# Substitutions in a nanobody against an L,D-TPase catalytic domain-containing protein

The target is an L,D-TPase catalytic domain-containing protein.

Target sequence: MPSKLIFCLLLPLCLASCQGLRKKPAAFEHPRWHIDEERCAAAKPGKVRLDISLASQTAQLLDEDSCVLVEMDVSPGLPGHETPTGEFQVKEKLPLKRSNLYGQYVRPGTGEVVVSRTWEHEGPKPEGTEYLGIAMPFWLRLTDDGVGVHVGGFERGRCTSHGCIRCPEKPQQQCWELCRPGVRVSVHRAAHPVPSRLQERVSAQ

Starting nanobody sequence: QLQLVESGGGLVQAGGSMRLSCAASRNIRIYAVGWHRQAPGKQRELVAKIHITHIMYADSVKGRFTISRDNTKNTVYLQMNSLKVEDTAVYYCAASTPTDDKTYWGQGTQVTVSS

Folding the sequences together gives this model.
Amino acid sequence: MPSKLIFCLLLPLCLASCQGLRKKPAAFEHPRWHIDEERCAAAKPGKVRLDISLASQTAQLLDEDSCVLVEMDVSPGLPGHETPTGEFQVKEKLPLKRSNLYGQYVRPGTGEVVVSRTWEHEGPKPEGTEYLGIAMPFWLRLTDDGVGVHVGGFERGRCTSHGCIRCPEKPQQQCWELCRPGVRVSVHRAAHPVPSRLQERVSAQ
Amino acid sequence: QLQLVESGGGLVQAGGSMRLSCAASRNIRIYAVGWHRQAPGKQRELVAKIHITHIMYADSVKGRFTISRDNTKNTVYLQMNSLKVEDTAVYYCAASTPTDDKTYWGQGTQVTVSS
């Protein structure tokens, strides 16, 4: 069986056994994206909207004429920690947000990492250290309680976050540059109203 | 605003069991939720915390207490077994997210373990 759409964490299942078949690790499926650089250069910041389909795990940045400026694979919240659906507006835009729960304890002058995973550390903060939260670049906040859209690593087709939407860096930077507070963001479980073109541009899989 | 209400506390004999509940006013799927306790004259301390797949326990309760969550009921539980007199405290539920600075606290529920 050629590597069909198999999740990296799909452990077992399949099975085995055939003579000409050998189980090998599934290839890492990198996030796809496309930027219409000419339309992005012509676009007026703030005159855009973001449409996020949890069904396809893709996001589209659209202009006022519903032309797609940026399209990208995204990774939403894990099962049990699902990204909320609804109609949102960008509440906050930061070039960098840092986690207040997941981070490191480091020594200021040297950058020495004394505790690499603070959420697993028992006891008080080590003396002489400071907390350094994990980076979330190109942050766009959707909710007051901290659901947002930001750069983060993921394999295509995987739900990996704690509710936020992770994005590839280059397309997310472009979205971030065109977004302003008040830009509408729709998160939903249907297909995009404007059909995705990522599959066409990658040749069908 | 997220509101948290603890319940299930009371009086229990040493060696006994008790289950605390923390009911949230809305969906808590994105929240880290923990139980803290404060004995008289002591500082409040973390007892157990659950976020995503990460569960942490204070050393003093490992093997005796179990934290769990039921997202369909917006509720987090603390199952306390093999209770000791030193477990006597007011137990508080707390919730936060990695990306919001606010921590939400419940009102607390008294647990008293008698010898």
């Amino acid at each position: 069986m050629p590597s069909k759409l198999i999740f990296c964490l799909l452990l077992p299942l399949c099975l085995a056994s055939c003579q000409g078949l050998r189980k090998k690790p599934a290839a890492f499926e990198h996030p796809r994206w496309h930027i219409d650089e000419e339309r992005c250069a012509a676009a007026k910041p703030g005159k855009v909207r973001l449409d996020i389909s949890l069904a396809s795990q893709t996001a589209q940045l659209l202009d006022e004429d519903s032309c797609v400026l940026v399209e990208m694979d995204v990774s939403p919240g894990l099962p049990g920690h699902e990204t909320p659906t609804g109609e949102f507006q960008v509440k906050e835009k930061l070039p960098l947000k840092r986690s207040n729960l997941y981070g490191q304890y480091v020594r200021p002058g040297t950058g020495e990492v004394v505790v690499s995973r603070t959420w697993e550390h028992e006891g008080p903060k080590p003396e002489g250290t400071e907390y350094l939260g994990i980076a979330m670049p190109f942050w766009l906040r959707l909710t007051d309680d901290g659901v947002g859209v930001h750069v983060g690593g993921f394999e295509r087709g995987r739900c990996t976050s704690h509710g936020c939407i992770r994005c590839p860096e280059k397309p997310q930077q472009q979205c971030w540059e065109l977004c302003r507070p008040g830009v509408r963001v729709s998160v939903h479980r249907a297909a995009h109203p404007v059909p995705s073109r990522l599959q066409e541009r990658v040749s069908a899989q | 605003q997220l509101q948290l209400v603890e319940s299930g506390g009371g009086l229990v004999q040493a060696g006994g069991s008790m289950r605390l509940s923390c009911a949230a006013s809305r969906n808590i799927r994105i929240y880290a939720v923990g139980w803290h306790r404060q004995a008289p004259g002591k500082q409040r301390e973390l007892v157990a915390k659950i976020h995503i797949t990460h569960i942490m326990y204070a050393d003093s309760v490992k093997g005796r207490f179990t934290i769990s969550r039921d997202n369909t009921k917006n509720t987090v539980y603390l199952q306390m077994n093999s209770l000791k007199v030193e477990d006597t405290a007011v137990y508080y539920c707390a919730a936060s997210t990695p990306t919001d600075d606010k921590t939400y606290w419940g009102q607390g529920t008294q647990v008293t373990v008698s010898s």

Every structure and binding outcome below is a prediction from a modeled interface, not a measurement.

The first design, I30N+H54D, is predicted to bind worse than the starting nanobody and is dropped. Originally, I30 in the binder's CDR1 rests against target D145 and V147, and H54 in its CDR2 against target Y102 and W119. The variant cannot be placed reliably on the target, and this pair alone does not show which substitution is responsible.

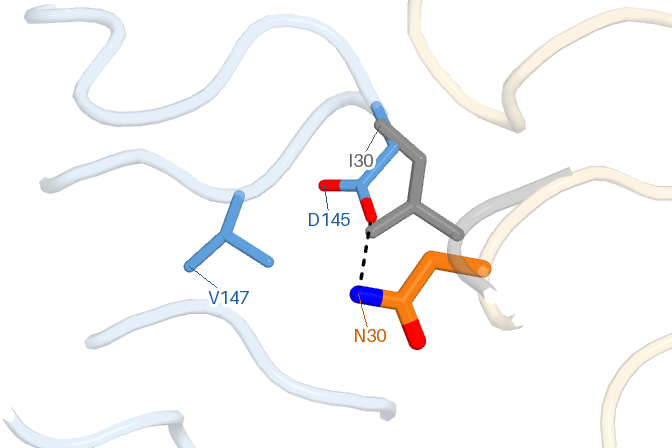
I30N near target D145 and V147, with the earlier binder overlaid on the new pose, the old side chain gray, the new one orange and target residues blue. The close-ups each come from a single predicted structure, whose polar contacts are dashed; only those that persist from model to model count as bonds in the text.

With H54D alone, the predicted grip on the target is tighter than before. The aspartate still touches target W119 and replaces packing against target Y102 with a hydrogen bond. Binder A32, K49 and H51 also come to lie against W119, although salt bridges to target E82 and E122 disappear. A smaller side chain that accepts the tyrosine's hydrogen bond may let the binder settle around the tryptophan. This design becomes the parent sequence, and it implicates I30N in the previous loss.

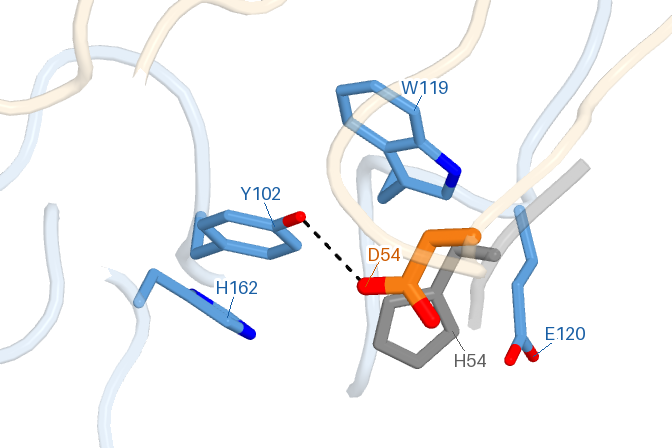
H54D with target Y102, W119, E120 and H162.

For R29S+K49F, predicted affinity is far lower than that of the parent sequence. In the parent, binder R29 lies against target H81 and forms a backbone hydrogen bond with it, while binder K49 touches target W119. Two positive charges go at once, and without a dependable pose the contacts cannot explain the loss.

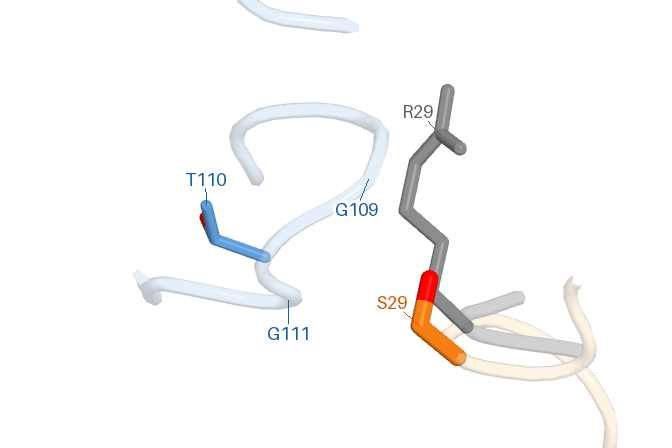
R29S, with the earlier binder overlaid on the new pose, and target G109, T110 and G111.

According to the prediction, D100L makes the binder better at holding the target. This CDR3 position keeps its backbone hydrogen bond to target N100 and its contact with target D145. Leucine probably helps by removing a negative charge from beside that aspartate. Target K97 also gains a contact with binder T99 and a salt bridge with binder D101. D100L joins H54D in the parent sequence.

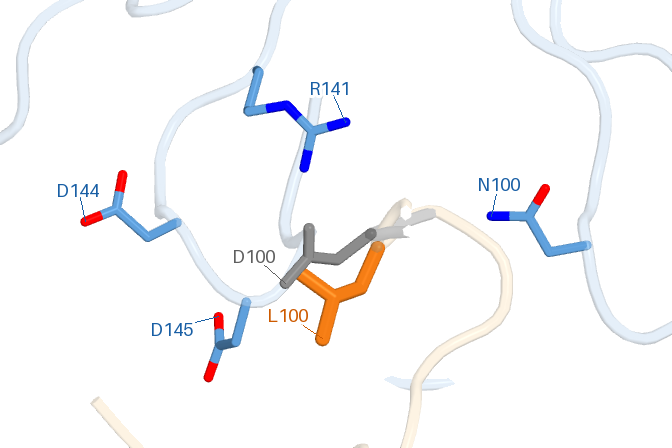
D100L with target N100, R141, D144 and D145.

Under M56F+L100D, computed affinity moves sharply downward. Binder M56 in CDR2 leans on target E122, whereas phenylalanine finds no lasting partner, and binder A32, K49 and H51 all lose target W119. The reversion also returns a negative charge to the side of target D145. Both substitutions may contribute, and gains elsewhere, including a salt bridge from binder K62 to E122, do not compensate.

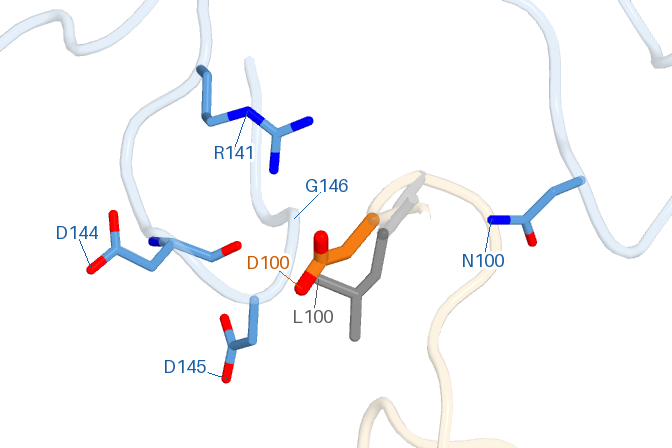
L100D with target N100, R141, D144, D145 and G146.

The Y31R variant is predicted to bind far worse and is discarded. Binder Y31 in CDR1 sits against target D145. Arginine might seem a natural partner for that acid, but the variant has no trustworthy pose, so a nearby opposite charge is evidently not enough.

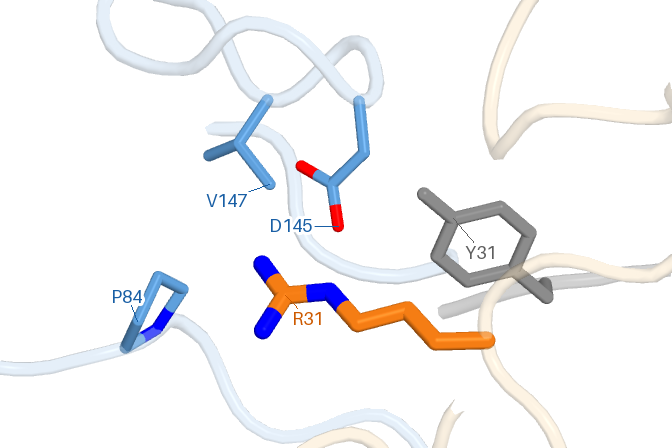
Y31R with target P84, D145 and V147.

The A32I+T99W variant's modeled grip is much looser than before. In the parent sequence, binder A32 touches target W119. Binder T99 in CDR3 nestles among target K97, M136, W139 and G146, with hydrogen bonds from its backbone to target R141 and to the backbone of G146. Larger side chains could crowd either site, but no reliable pose emerges and the two effects cannot be separated.

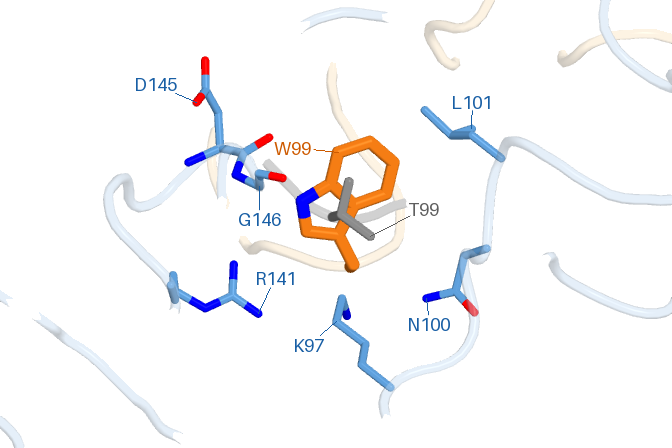
T99W, with the earlier binder overlaid on the new pose, and target K97, N100, L101, R141, D145 and G146.

For R29S alone, predicted affinity is similar to that of the parent sequence, which keeps R29. Serine gives up the contacts with target G80 but retains the backbone hydrogen bond to target H81. The long CDR1 side chain therefore seems dispensable, which points to K49F as the likelier cause of the R29S+K49F loss.

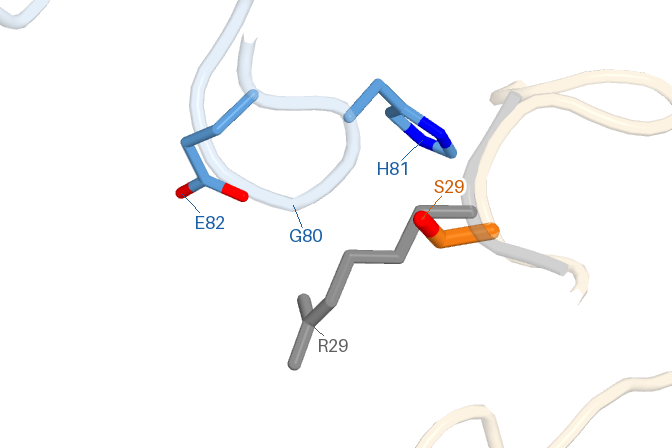
R29S with target G80, H81 and E82.

The prediction is that S96M makes the binder worse at holding the target. The CDR3 serine only grazes target L101, and methionine makes fuller contact. However, binder P98 loses target Y102 and binder T99 loses target K97, suggesting that the added bulk displaces the rest of the loop.

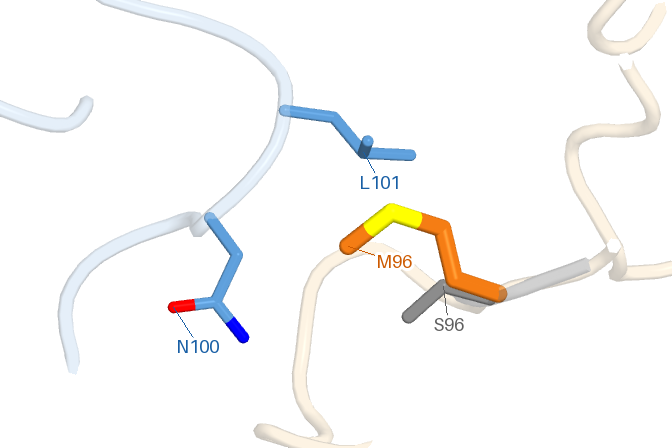
S96M with target N100 and L101.

Under Y31H, expected affinity moves downward. Histidine lies against target D145 as tyrosine does, and binder P98 even gains a backbone hydrogen bond to target N100. The contacts do not explain this loss.

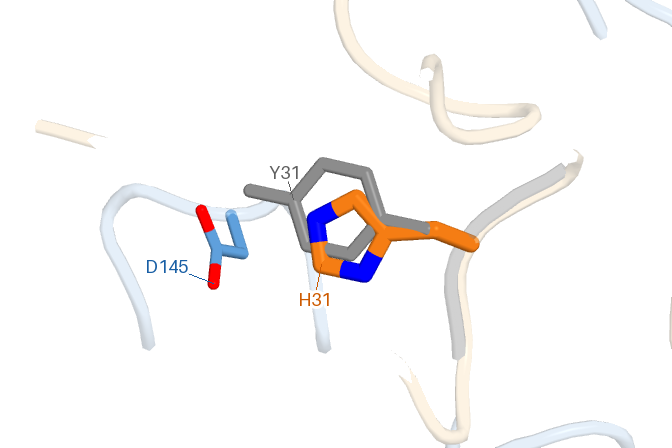
Y31H with target D145.

The I52G+A58R variant is a keeper, predicted to bind the target better. In CDR2, glycine surrenders most of the isoleucine's contact with target H81 and H162. Arginine lies along target E122 and forms a salt bridge with it, where alanine scarcely reaches. Binder H51 adds a backbone hydrogen bond to H162, and binder M56 now meets target W119. The charge pair and a closer approach allowed by glycine are both plausible causes, but neither is tested alone. Both substitutions enter the parent sequence.

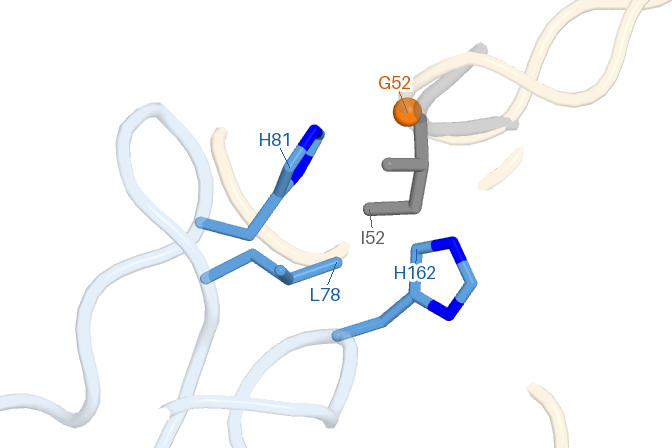
I52G with target L78, H81 and H162.

For H51M, computed affinity is far lower than that of the new parent sequence. Binder H51 fits among target Y102, W119 and H162, with a hydrogen bond to Y102 and a backbone hydrogen bond to H162. Methionine keeps only the packing against Y102 and W119, and binder M56 and R58 also lose contacts. The site appears to need a compact ring that can both pack and hydrogen-bond.

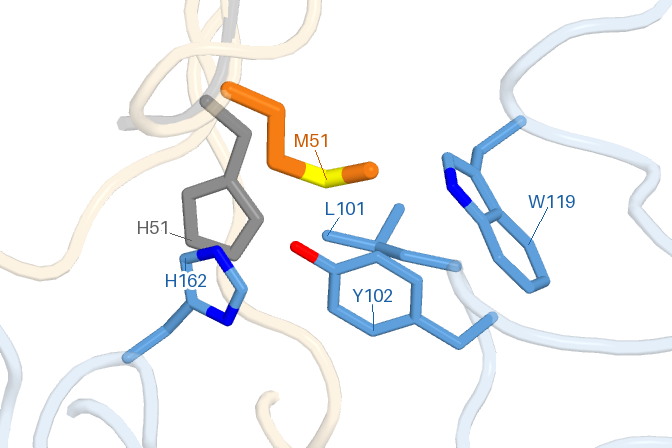
H51M with target L101, Y102, W119 and H162.

According to the prediction, P98D leaves the binder no better or worse at holding the target. Both residues pair their backbone with that of target N100 and touch target Y102. Aspartate trades the contact with target L101 for added hydrogen bonds to target S99 and N100, apparently an even exchange. The parent sequence keeps proline.

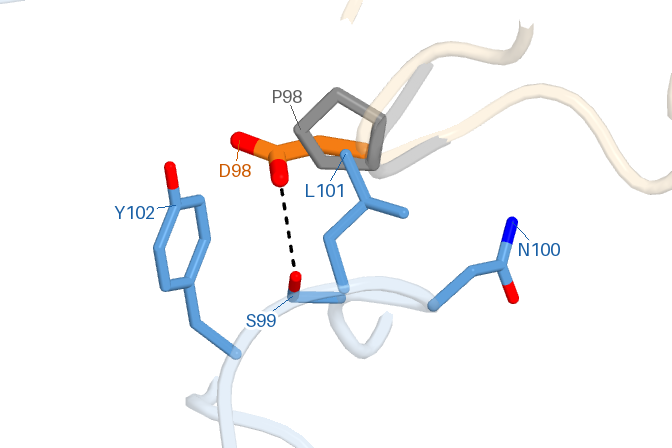
P98D with target S99, N100, L101 and Y102.

Under K49Y, predicted affinity falls steeply. The CDR2 lysine runs along target W119, in a helix, and donates a hydrogen bond to its backbone. Tyrosine does neither and contacts target Y102 instead, while binder A32 and H51 also lose W119. Together with the earlier design containing K49F, this suggests that a rigid ring cannot replace the slender, amine-tipped chain.

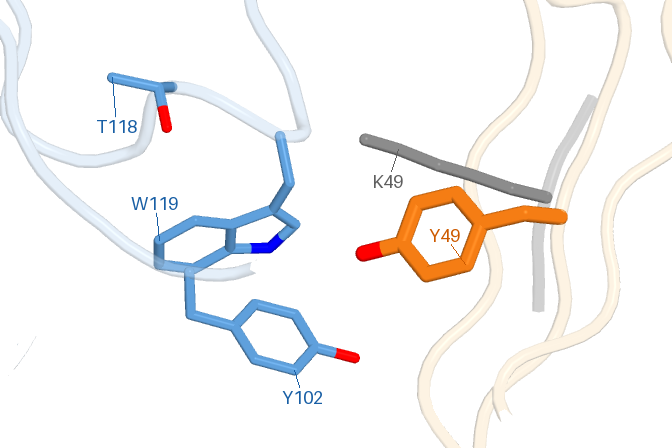
K49Y with target Y102, T118 and W119.

The variant with I30N alone is predicted to bind worse and is set aside. Isoleucine covers target D145 and V147, whereas asparagine merely brushes them. Binder R26 loses its salt bridge to D145, and binder R29 loses contacts with target G80 and H81, although CDR3 gains some elsewhere. A nonpolar side chain here probably anchors CDR1, consistent with the first design.

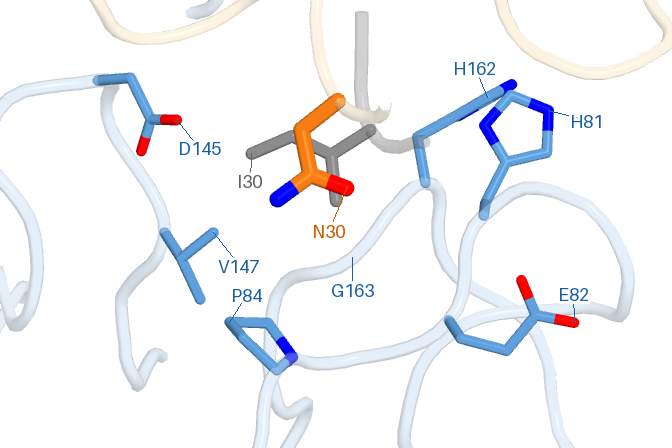
I30N with target H81, E82, P84, D145, V147, H162 and G163.

The Y31R+T97M variant's predicted grip is far looser than before. Arginine hardly reaches target D145 and forms no salt bridge. In CDR3, methionine touches target G146 but lacks the threonine's hydrogen bond to the D145 backbone. Binder R26 and I30 lose D145 as well. Because Y31R alone is already very damaging, the cost of T97M remains uncertain.

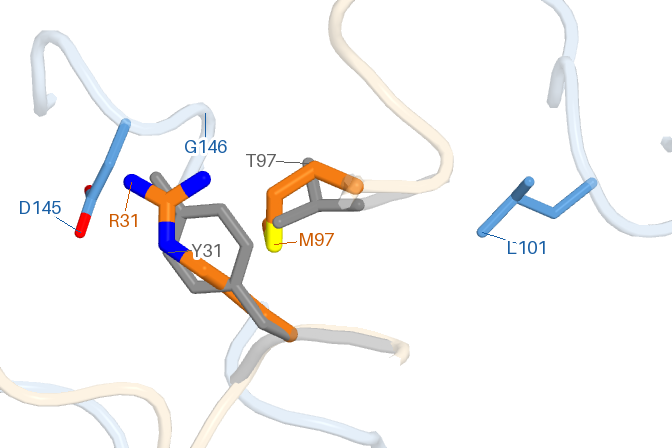
Y31R+T97M with target L101, D145 and G146.

The best design overall carries I52G+H54D+A58R+D100L. It is predicted to bind far better than the starting nanobody, and its interface is modeled with confidence.

Final sequence: QLQLVESGGGLVQAGGSMRLSCAASRNIRIYAVGWHRQAPGKQRELVAKIHGTDIMYRDSVKGRFTISRDNTKNTVYLQMNSLKVEDTAVYYCAASTPTLDKTYWGQGTQVTVSS

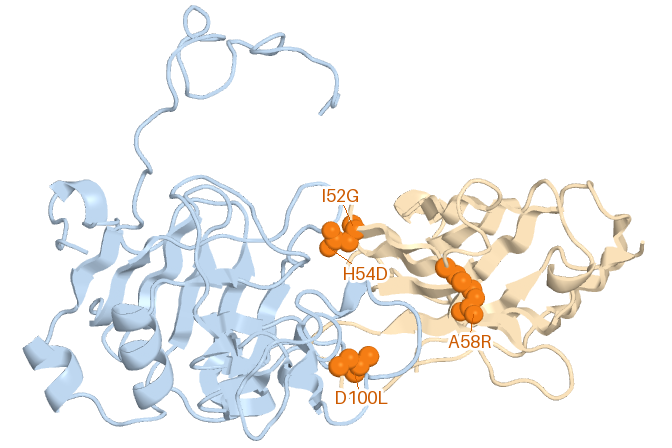
The whole final complex, with the target pale blue, the binder pale orange and side chains that differ from the start as orange spheres.

For this target, the predictions favor a binder that closely surrounds target Y102 and W119. The binder does so with histidine at 51 and aspartate at 54 to hydrogen-bond the tyrosine, lysine at 49 to reach the tryptophan's backbone, and A32 and M56 packed alongside. Glycine at binder position 52 and arginine at 58, facing target E122, are favored as a pair. Around target D145, they favor uncharged packing from binder I30, Y31 and L100, with R26 supplying the salt bridge. Binder T99 fills the space beside target M136 and W139, and binder D101 pairs with target K97.

Binder positions 29 and 98 tolerate serine and aspartate respectively, both of which preserve backbone hydrogen bonds. The predictions disfavor asparagine at binder position 30, arginine or histidine at 31, an aromatic ring at 49, methionine at 51 or 96, and aspartate at 100. Larger side chains at 32, 56, 97 and 99 are also suspect, although each is seen only alongside another substitution.